Mutating a nanobody against an Rpn family nuclease

The target is an Rpn family recombination-promoting nuclease/putative transposase from Bacillota, possibly a single domain of the protein. The binder is a 114-residue nanobody. Every structure and effect described here comes from prediction, and no binding has been measured.

Target sequence: MKIQNPHDKFFKETFGNVEVTKDFLNNYLPQNIMNVIDMNTLEPQKDSFINEELQEGFSDMLFKVNINKKEGYIYFVFEHKSYTSIDIAFQLLKYMIEIWESKIKKEKTDKLPMIIPLVIYHGKGS

Starting nanobody: QVQLQESGGGLVQAGGSLRLSCAASGSDGKILLMGWYRQAPGKQREFVAISGSRAKYYAGSVKGRFTISRDNAKNTVYLQMNSLEPEDTAVYYCNVLVPGYLYWGQGTQVTVSA

Residues are numbered sequentially along each chain, without an antibody numbering scheme. The starting design sits across a helical face of the target and an adjoining strand. Its CDR1 leucines, Leu32 and Leu33, cover a largely hydrophobic patch of target Phe15, Val20, Phe24 and Tyr28. CDR2 gathers around target Asp23, while CDR3 pairs its backbone with target Tyr121 and Gly123. The binder's framework also takes part, with Tyr37 and Trp104 against target Phe10. Each candidate is made from, and compared with, the best design so far, called the baseline.

Candidate 1. With alanine in place of Gly100 in CDR3, computed binding is about unchanged. Glycine contributes a backbone hydrogen bond to target Tyr121. Alanine keeps it and rests its methyl group on target Tyr28. There seems to be room for a side chain here, but this small contact brings no clear benefit, and the baseline stays.

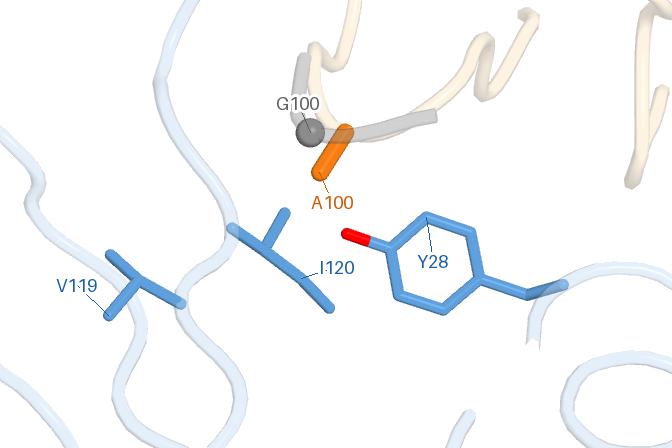
Alanine in place of Gly100, with the old residue in gray, the new one in orange and target Tyr28, Val119 and Ile120 in blue. The close-ups each come from a single predicted structure, whose polar contacts are dashed; only those that persist from model to model count as bonds in the text.

Candidate 2. Isoleucine in place of Pro99 in CDR3 is predicted to bind more weakly. Both residues lie against target Tyr28, so the contacts do not explain the drop. Proline's ring restricts the backbone and may help hold the loop in shape just ahead of the strand pairing. Pro99 is retained.

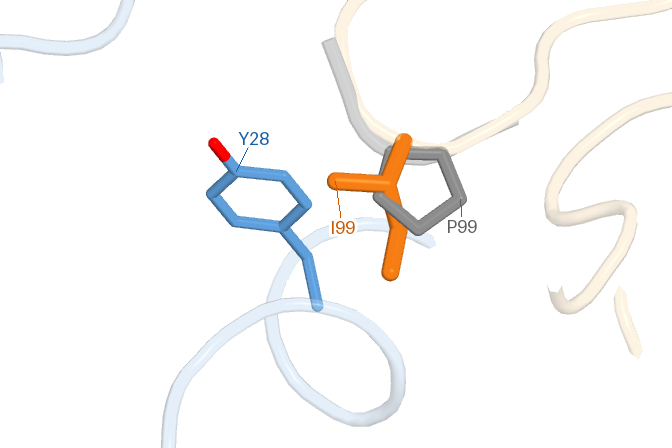
Isoleucine in place of Pro99, beside target Tyr28.

Candidate 3. Arginine in place of Leu102 in CDR3 leaves computed binding about level. Leucine touches target Phe10 and Phe78, whereas arginine lies against Phe11, and both make backbone hydrogen bonds to target Tyr121 and Gly123. Smaller contacts shift elsewhere: binder Tyr37 gains a hydrogen bond to target Thr14, and binder Leu97 leaves target Ile120. That so different a residue is tolerated suggests that the backbone pairing matters most here. The mutation is not kept.

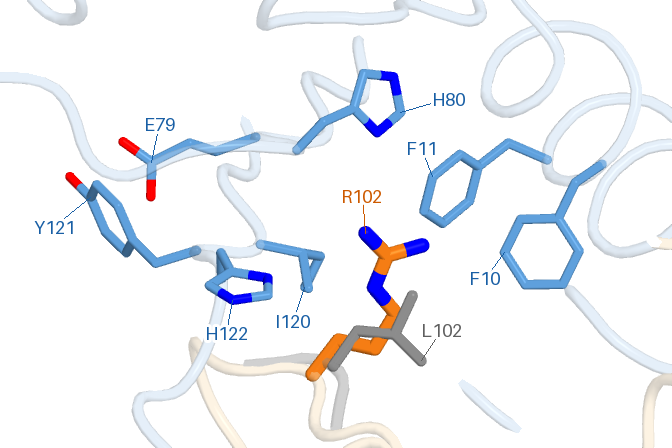
Arginine in place of Leu102, among target residues including Phe10, Phe11 and Tyr121.

Candidate 4. Leucine in place of Asn95, at the base of CDR3, makes little difference to computed binding. Either side chain meets target Phe10. Leucine should be the more natural partner for an aromatic ring, but binder Leu33 loses target Phe24 and binder Ile50 loses target Thr14, which may cancel any benefit. The baseline is unchanged.

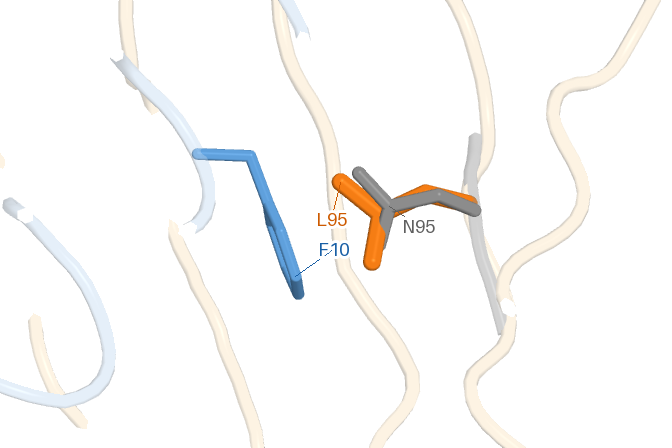
Leucine in place of Asn95, next to target Phe10.

Candidate 5. With proline in place of Lys30 in CDR1, the design is predicted to bind about as tightly as before. Lysine lies along target Asn27, and proline finds no lasting partner. The lysine contact therefore appears dispensable in this design, though removing it gains nothing and Lys30 stays.

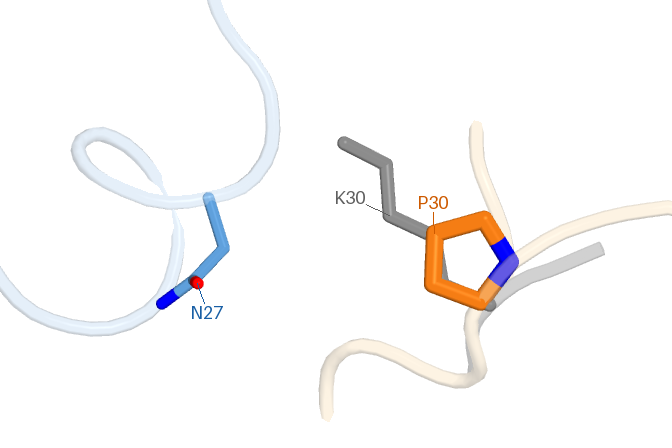
Proline in place of Lys30, near target Asn27.

Candidate 6. Asparagine in place of Gly52 in CDR2, together with valine in place of Pro99 in CDR3, sends computed binding sharply down. In the baseline, Gly52 only grazes target Asp23 and Pro99 rests on target Tyr28. The candidate has no reliable docking position, so its new contacts cannot be read. Crowding at 52 and loss of the proline are both plausible causes, and the pair cannot separate them. Neither mutation is kept.

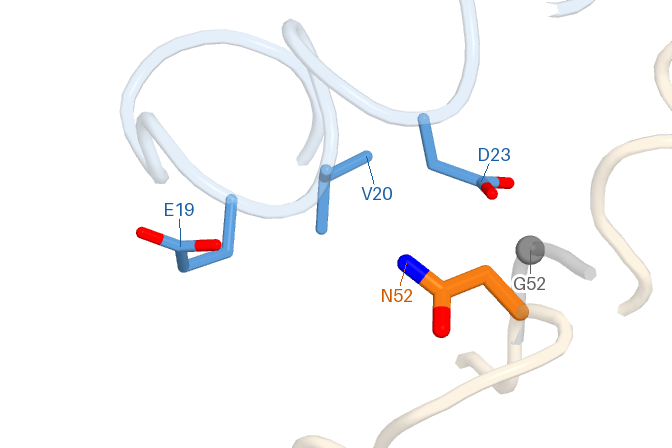
Asparagine in place of Gly52, with target Glu19, Val20 and Asp23.

Candidate 7. Isoleucine in place of Leu32 in CDR1 and aspartate in place of Ala55 in CDR2 leave computed binding roughly where it was. Isoleucine covers the same target residues as leucine: Phe24, Asn27 and Tyr28. Aspartate gives up alanine's packing and backbone hydrogen bond with target Asp23 and puts a negative charge close to it, and the neighboring binder Arg54 loses its bond to Asp23 too. New hydrogen bonds from binder Tyr37, Phe47 and Tyr57 to target Thr14, Glu13 and Glu19, respectively, may offset the expected repulsion. The baseline stands.

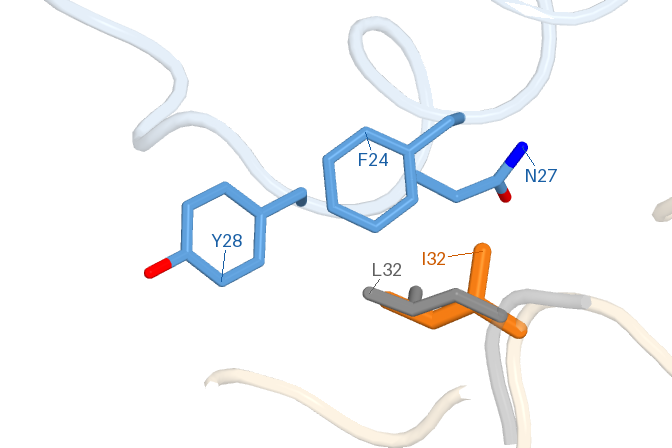
Isoleucine in place of Leu32, with target Phe24, Asn27 and Tyr28.

Candidate 8. With valine in place of Leu32 in CDR1 and leucine in place of Gly100 in CDR3, the nanobody is predicted to bind more weakly. The shorter valine keeps target Phe24 but no longer reaches Asn27 or Tyr28. Leu100 retains the backbone bond to target Tyr121 and settles against Tyr28 and Ile120, while binder Leu97 loses target Phe15 and Ile120. The added bulk may nudge CDR3 off its seat, but neither mutation is tested alone. Both are dropped.

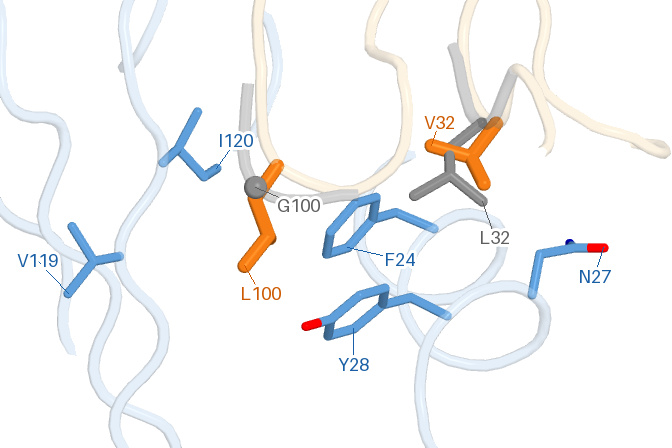
Leucine in place of Gly100 and valine in place of Leu32, with target Phe24, Asn27, Tyr28, Val119 and Ile120.

Candidate 9. Leucine in place of Ser53 in CDR2 has no clear effect on computed binding. The serine hydroxyl hydrogen-bonds to target Asp23 and Asn27. Leucine replaces these bonds with packing on Asn27 and preserves the backbone bond to Asp23, while binder Ala55 picks up target Glu19. The exchange looks even, suggesting that the hydroxyl is replaceable. Ser53 remains.

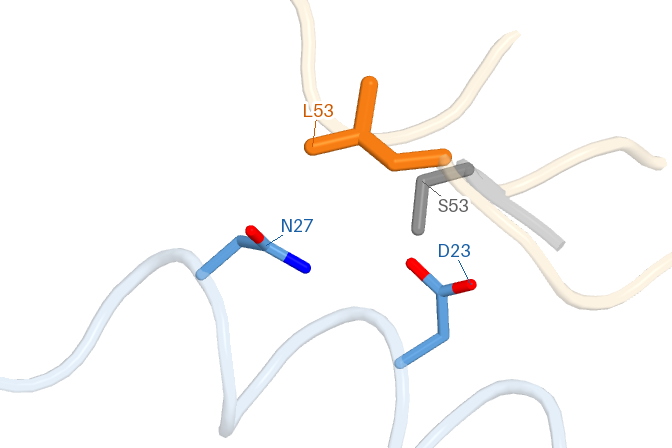
Leucine in place of Ser53, beside target Asp23 and Asn27.

Candidate 10. Tyrosine in place of Ile50 in CDR2 is predicted to bind far more weakly. Isoleucine fits against Thr14 and Val20 on the target's helical face. With tyrosine, the model cannot place the nanobody with any certainty. A likely reading is that the long, rigid ring does not fit a space suited to a compact aliphatic side chain. Ile50 is retained.

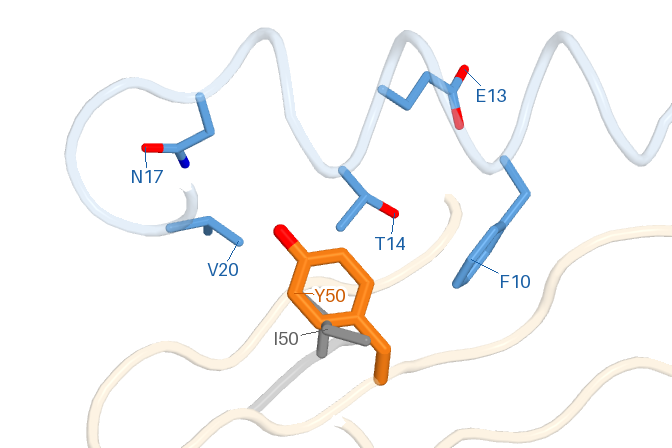
Tyrosine in place of Ile50, among target Phe10, Glu13, Thr14, Asn17 and Val20.

Candidate 11. With phenylalanine in place of Tyr57 in CDR2, computed binding holds steady. Both rings lie against Asn17 in a target loop, so the tyrosine hydroxyl appears to add little. The baseline does not change.

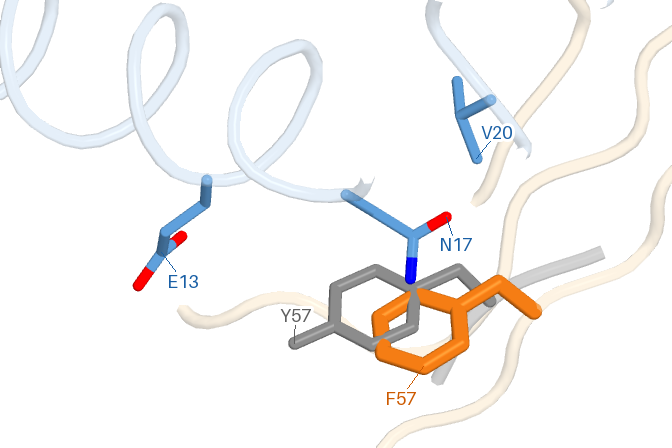
Phenylalanine in place of Tyr57, with target Glu13, Asn17 and Val20.

Candidate 12. Arginine in place of Gly52 in CDR2 and leucine in place of Tyr101 in CDR3 bring computed binding a long way down. Gly52 sits at the edge of target Asp23, and Tyr101 lies over target Tyr121 and Gly123. No dependable complex emerges after the change. Arginine might be expected to pair with Asp23, but it may have no room, and leucine lacks the broad face of the tyrosine ring. Either could be responsible, and both are discarded.

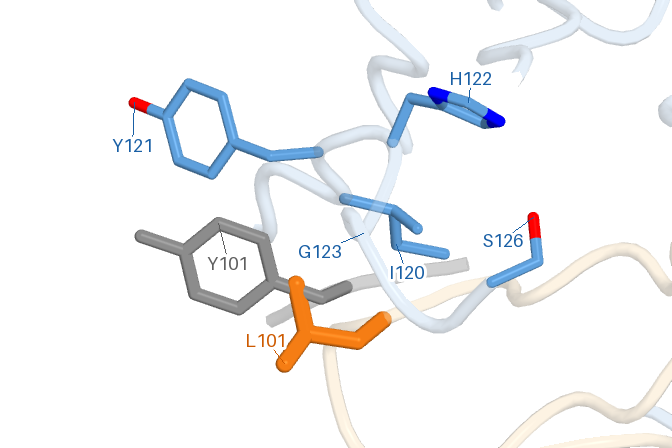
Leucine in place of Tyr101, near target residues including Tyr121, His122 and Gly123.

Candidate 13. With tyrosine in place of Arg54 in CDR2, computed binding goes up. Despite its positive charge, arginine engages target Asp23 only through a backbone hydrogen bond. Tyrosine keeps that bond, packs against Asp23 and adds a hydrogen bond to the aspartate's own backbone. Next door, binder Ala55 gains contact with target Glu19. A ring with a polar tip seems to fit this helix surface better than a flexible charged chain. This candidate becomes the baseline.

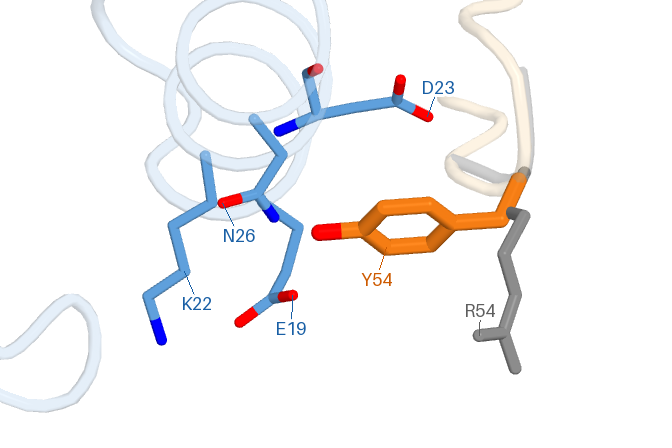
Tyrosine in place of Arg54, with target Glu19, Lys22, Asp23 and Asn26.

Candidate 14. With tyrosine in place of Gly52 in CDR2 and asparagine in place of Tyr101 in CDR3, the design is predicted to bind much more weakly. In the current baseline, Gly52 skims target Asp23 and Tyr101 rests on target Tyr121. The candidate's placement is too uncertain to assign contacts. As in candidates 6 and 12, a side chain is added at 52, which points to a shortage of space there, though a second mutation clouds each case. The baseline carrying Tyr54 stays.

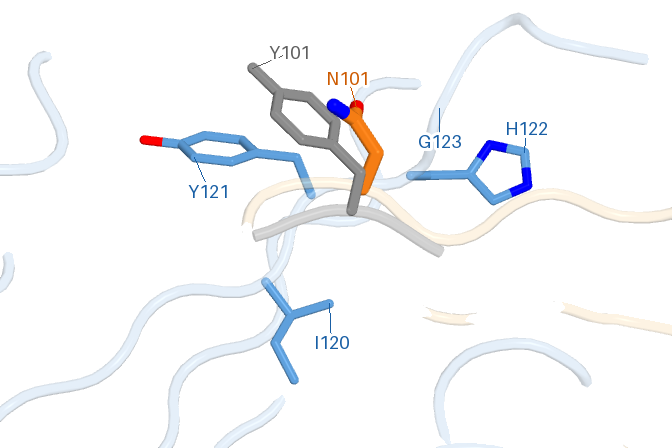
Asparagine in place of Tyr101, laid onto the earlier design's pose beside target Ile120, Tyr121, His122 and Gly123.

Candidate 15. Computed binding goes down with arginine in place of Asn95 in CDR3. Asparagine now only brushes target Phe10, and arginine packs against it, so more contact is not enough. Since neutral leucine is tolerated here, the cost may come from fitting a long, charged side chain beside a hydrophobic surface with no acidic partner. Asn95 stays.

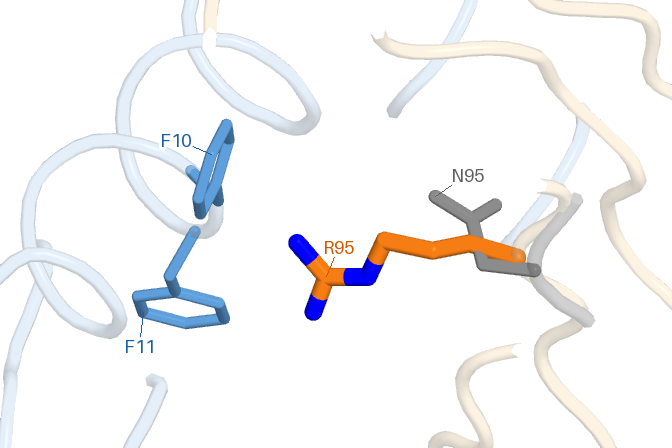
Arginine in place of Asn95, near target Phe10 and Phe11.

Candidate 16. Asparagine in place of Gly100 in CDR3 is predicted to bind more tightly. It preserves the backbone bond to target Tyr121, packs on Tyr28 and Ile120, and hydrogen-bonds to Tyr28 and to the backbone of Val119. Alanine and leucine also reach target Tyr28 from this position, but their side chains cannot form hydrogen bonds. The amide's ability to bridge the target's helix and strand is thus the likely advantage. Asn100 joins Tyr54 in the baseline.

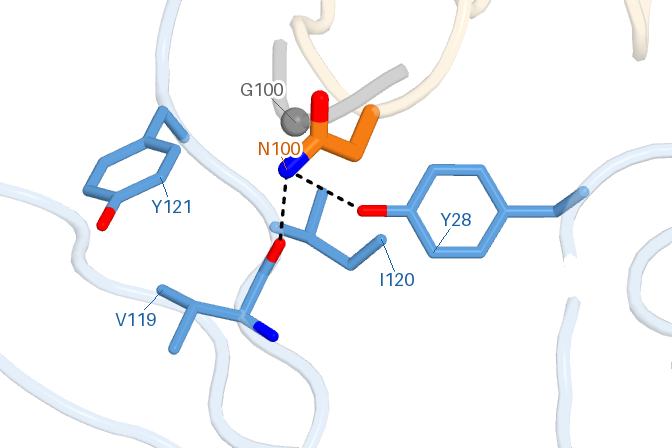
Asparagine in place of Gly100, with target Tyr28, Val119, Ile120 and Tyr121.

Candidate 17. Valine in place of Leu102 in CDR3 leaves computed binding much the same. Like leucine, it touches target Phe10 and Phe78 and pairs its backbone with Tyr121 and Gly123. Binder Arg45 gains a backbone hydrogen bond to target Lys9, while binder Leu97 loses target Ile120. As with arginine, the side chain seems secondary so long as the pairing survives. Leu102 is retained.

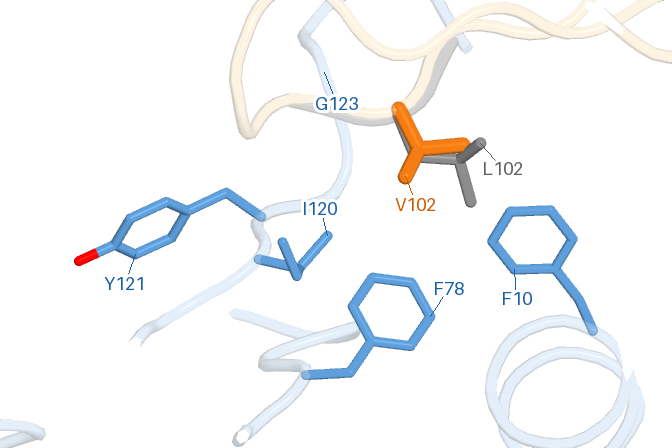
Valine in place of Leu102, among target Phe10, Phe78, Ile120, Tyr121 and Gly123.

Candidate 18. With serine in place of Leu32 in CDR1 and asparagine in place of Tyr57 in CDR2, computed binding goes up. Serine keeps target Phe24 but gives up Asn27 and Tyr28, and asparagine touches target Asn17 as tyrosine did. Binder Lys30 regains its packing on target Asn27, and binder Arg45 makes a backbone bond to target Lys9. Meanwhile, binder Ser53 loses its side-chain bond to target Asp23, and binder Leu97 leaves target Ile120. These contacts offer no clear explanation, and neither mutation can take the credit alone. Both enter the baseline.

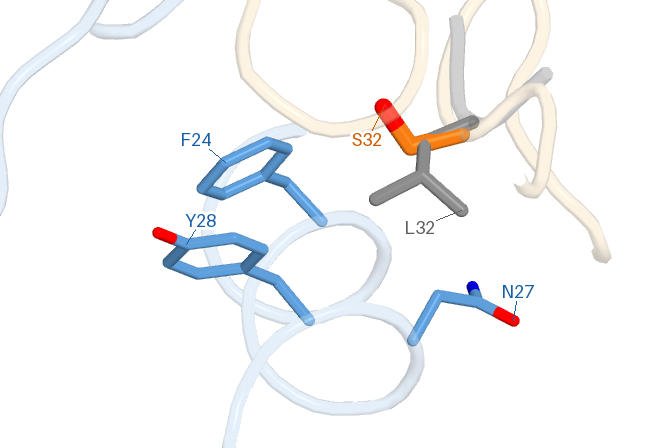
Serine in place of Leu32, with target Phe24, Asn27 and Tyr28.

The best design overall is candidate 18, which differs from the start by Ser32, Tyr54, Asn57 and Asn100. It is predicted to bind far more tightly than the starting nanobody, and its interface is modelled with confidence. In this complex, binder Tyr54 also hydrogen-bonds to target Asn26.

Final nanobody: QVQLQESGGGLVQAGGSLRLSCAASGSDGKISLMGWYRQAPGKQREFVAISGSYAKNYAGSVKGRFTISRDNAKNTVYLQMNSLEPEDTAVYYCNVLVPNYLYWGQGTQVTVSA

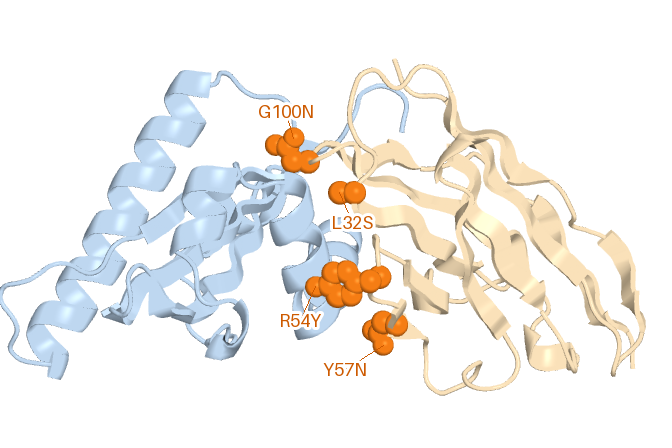
The whole final complex, with the target in pale blue, the binder in pale orange and the side chains that differ from the start as orange spheres.

For this target, the predictions favor a hydrophobic center bordered by well-placed hydrogen bonds. Binder Leu33, Ile50 and Leu97 cover target Thr14, Phe15, Val20 and Phe24, while framework Tyr37 and Trp104 rest on target Phe10. CDR2 holds target Asp23 largely through its backbone, with tyrosine favored over arginine at binder position 54. CDR3 pairs with target Tyr121 and Gly123, and does best with proline at 99 and an asparagine at 100 that links target Tyr28 to Val119. Small polar residues at binder positions 32 and 57 are favored as a pair, and positions 30, 53 and 102 accept quite different side chains.

The predictions argue against tyrosine at binder position 50, arginine at 95 and isoleucine at 99. They also suggest keeping Gly52 and Tyr101, and avoiding valine at 32 combined with leucine at 100, although the evidence for these comes only from paired mutations.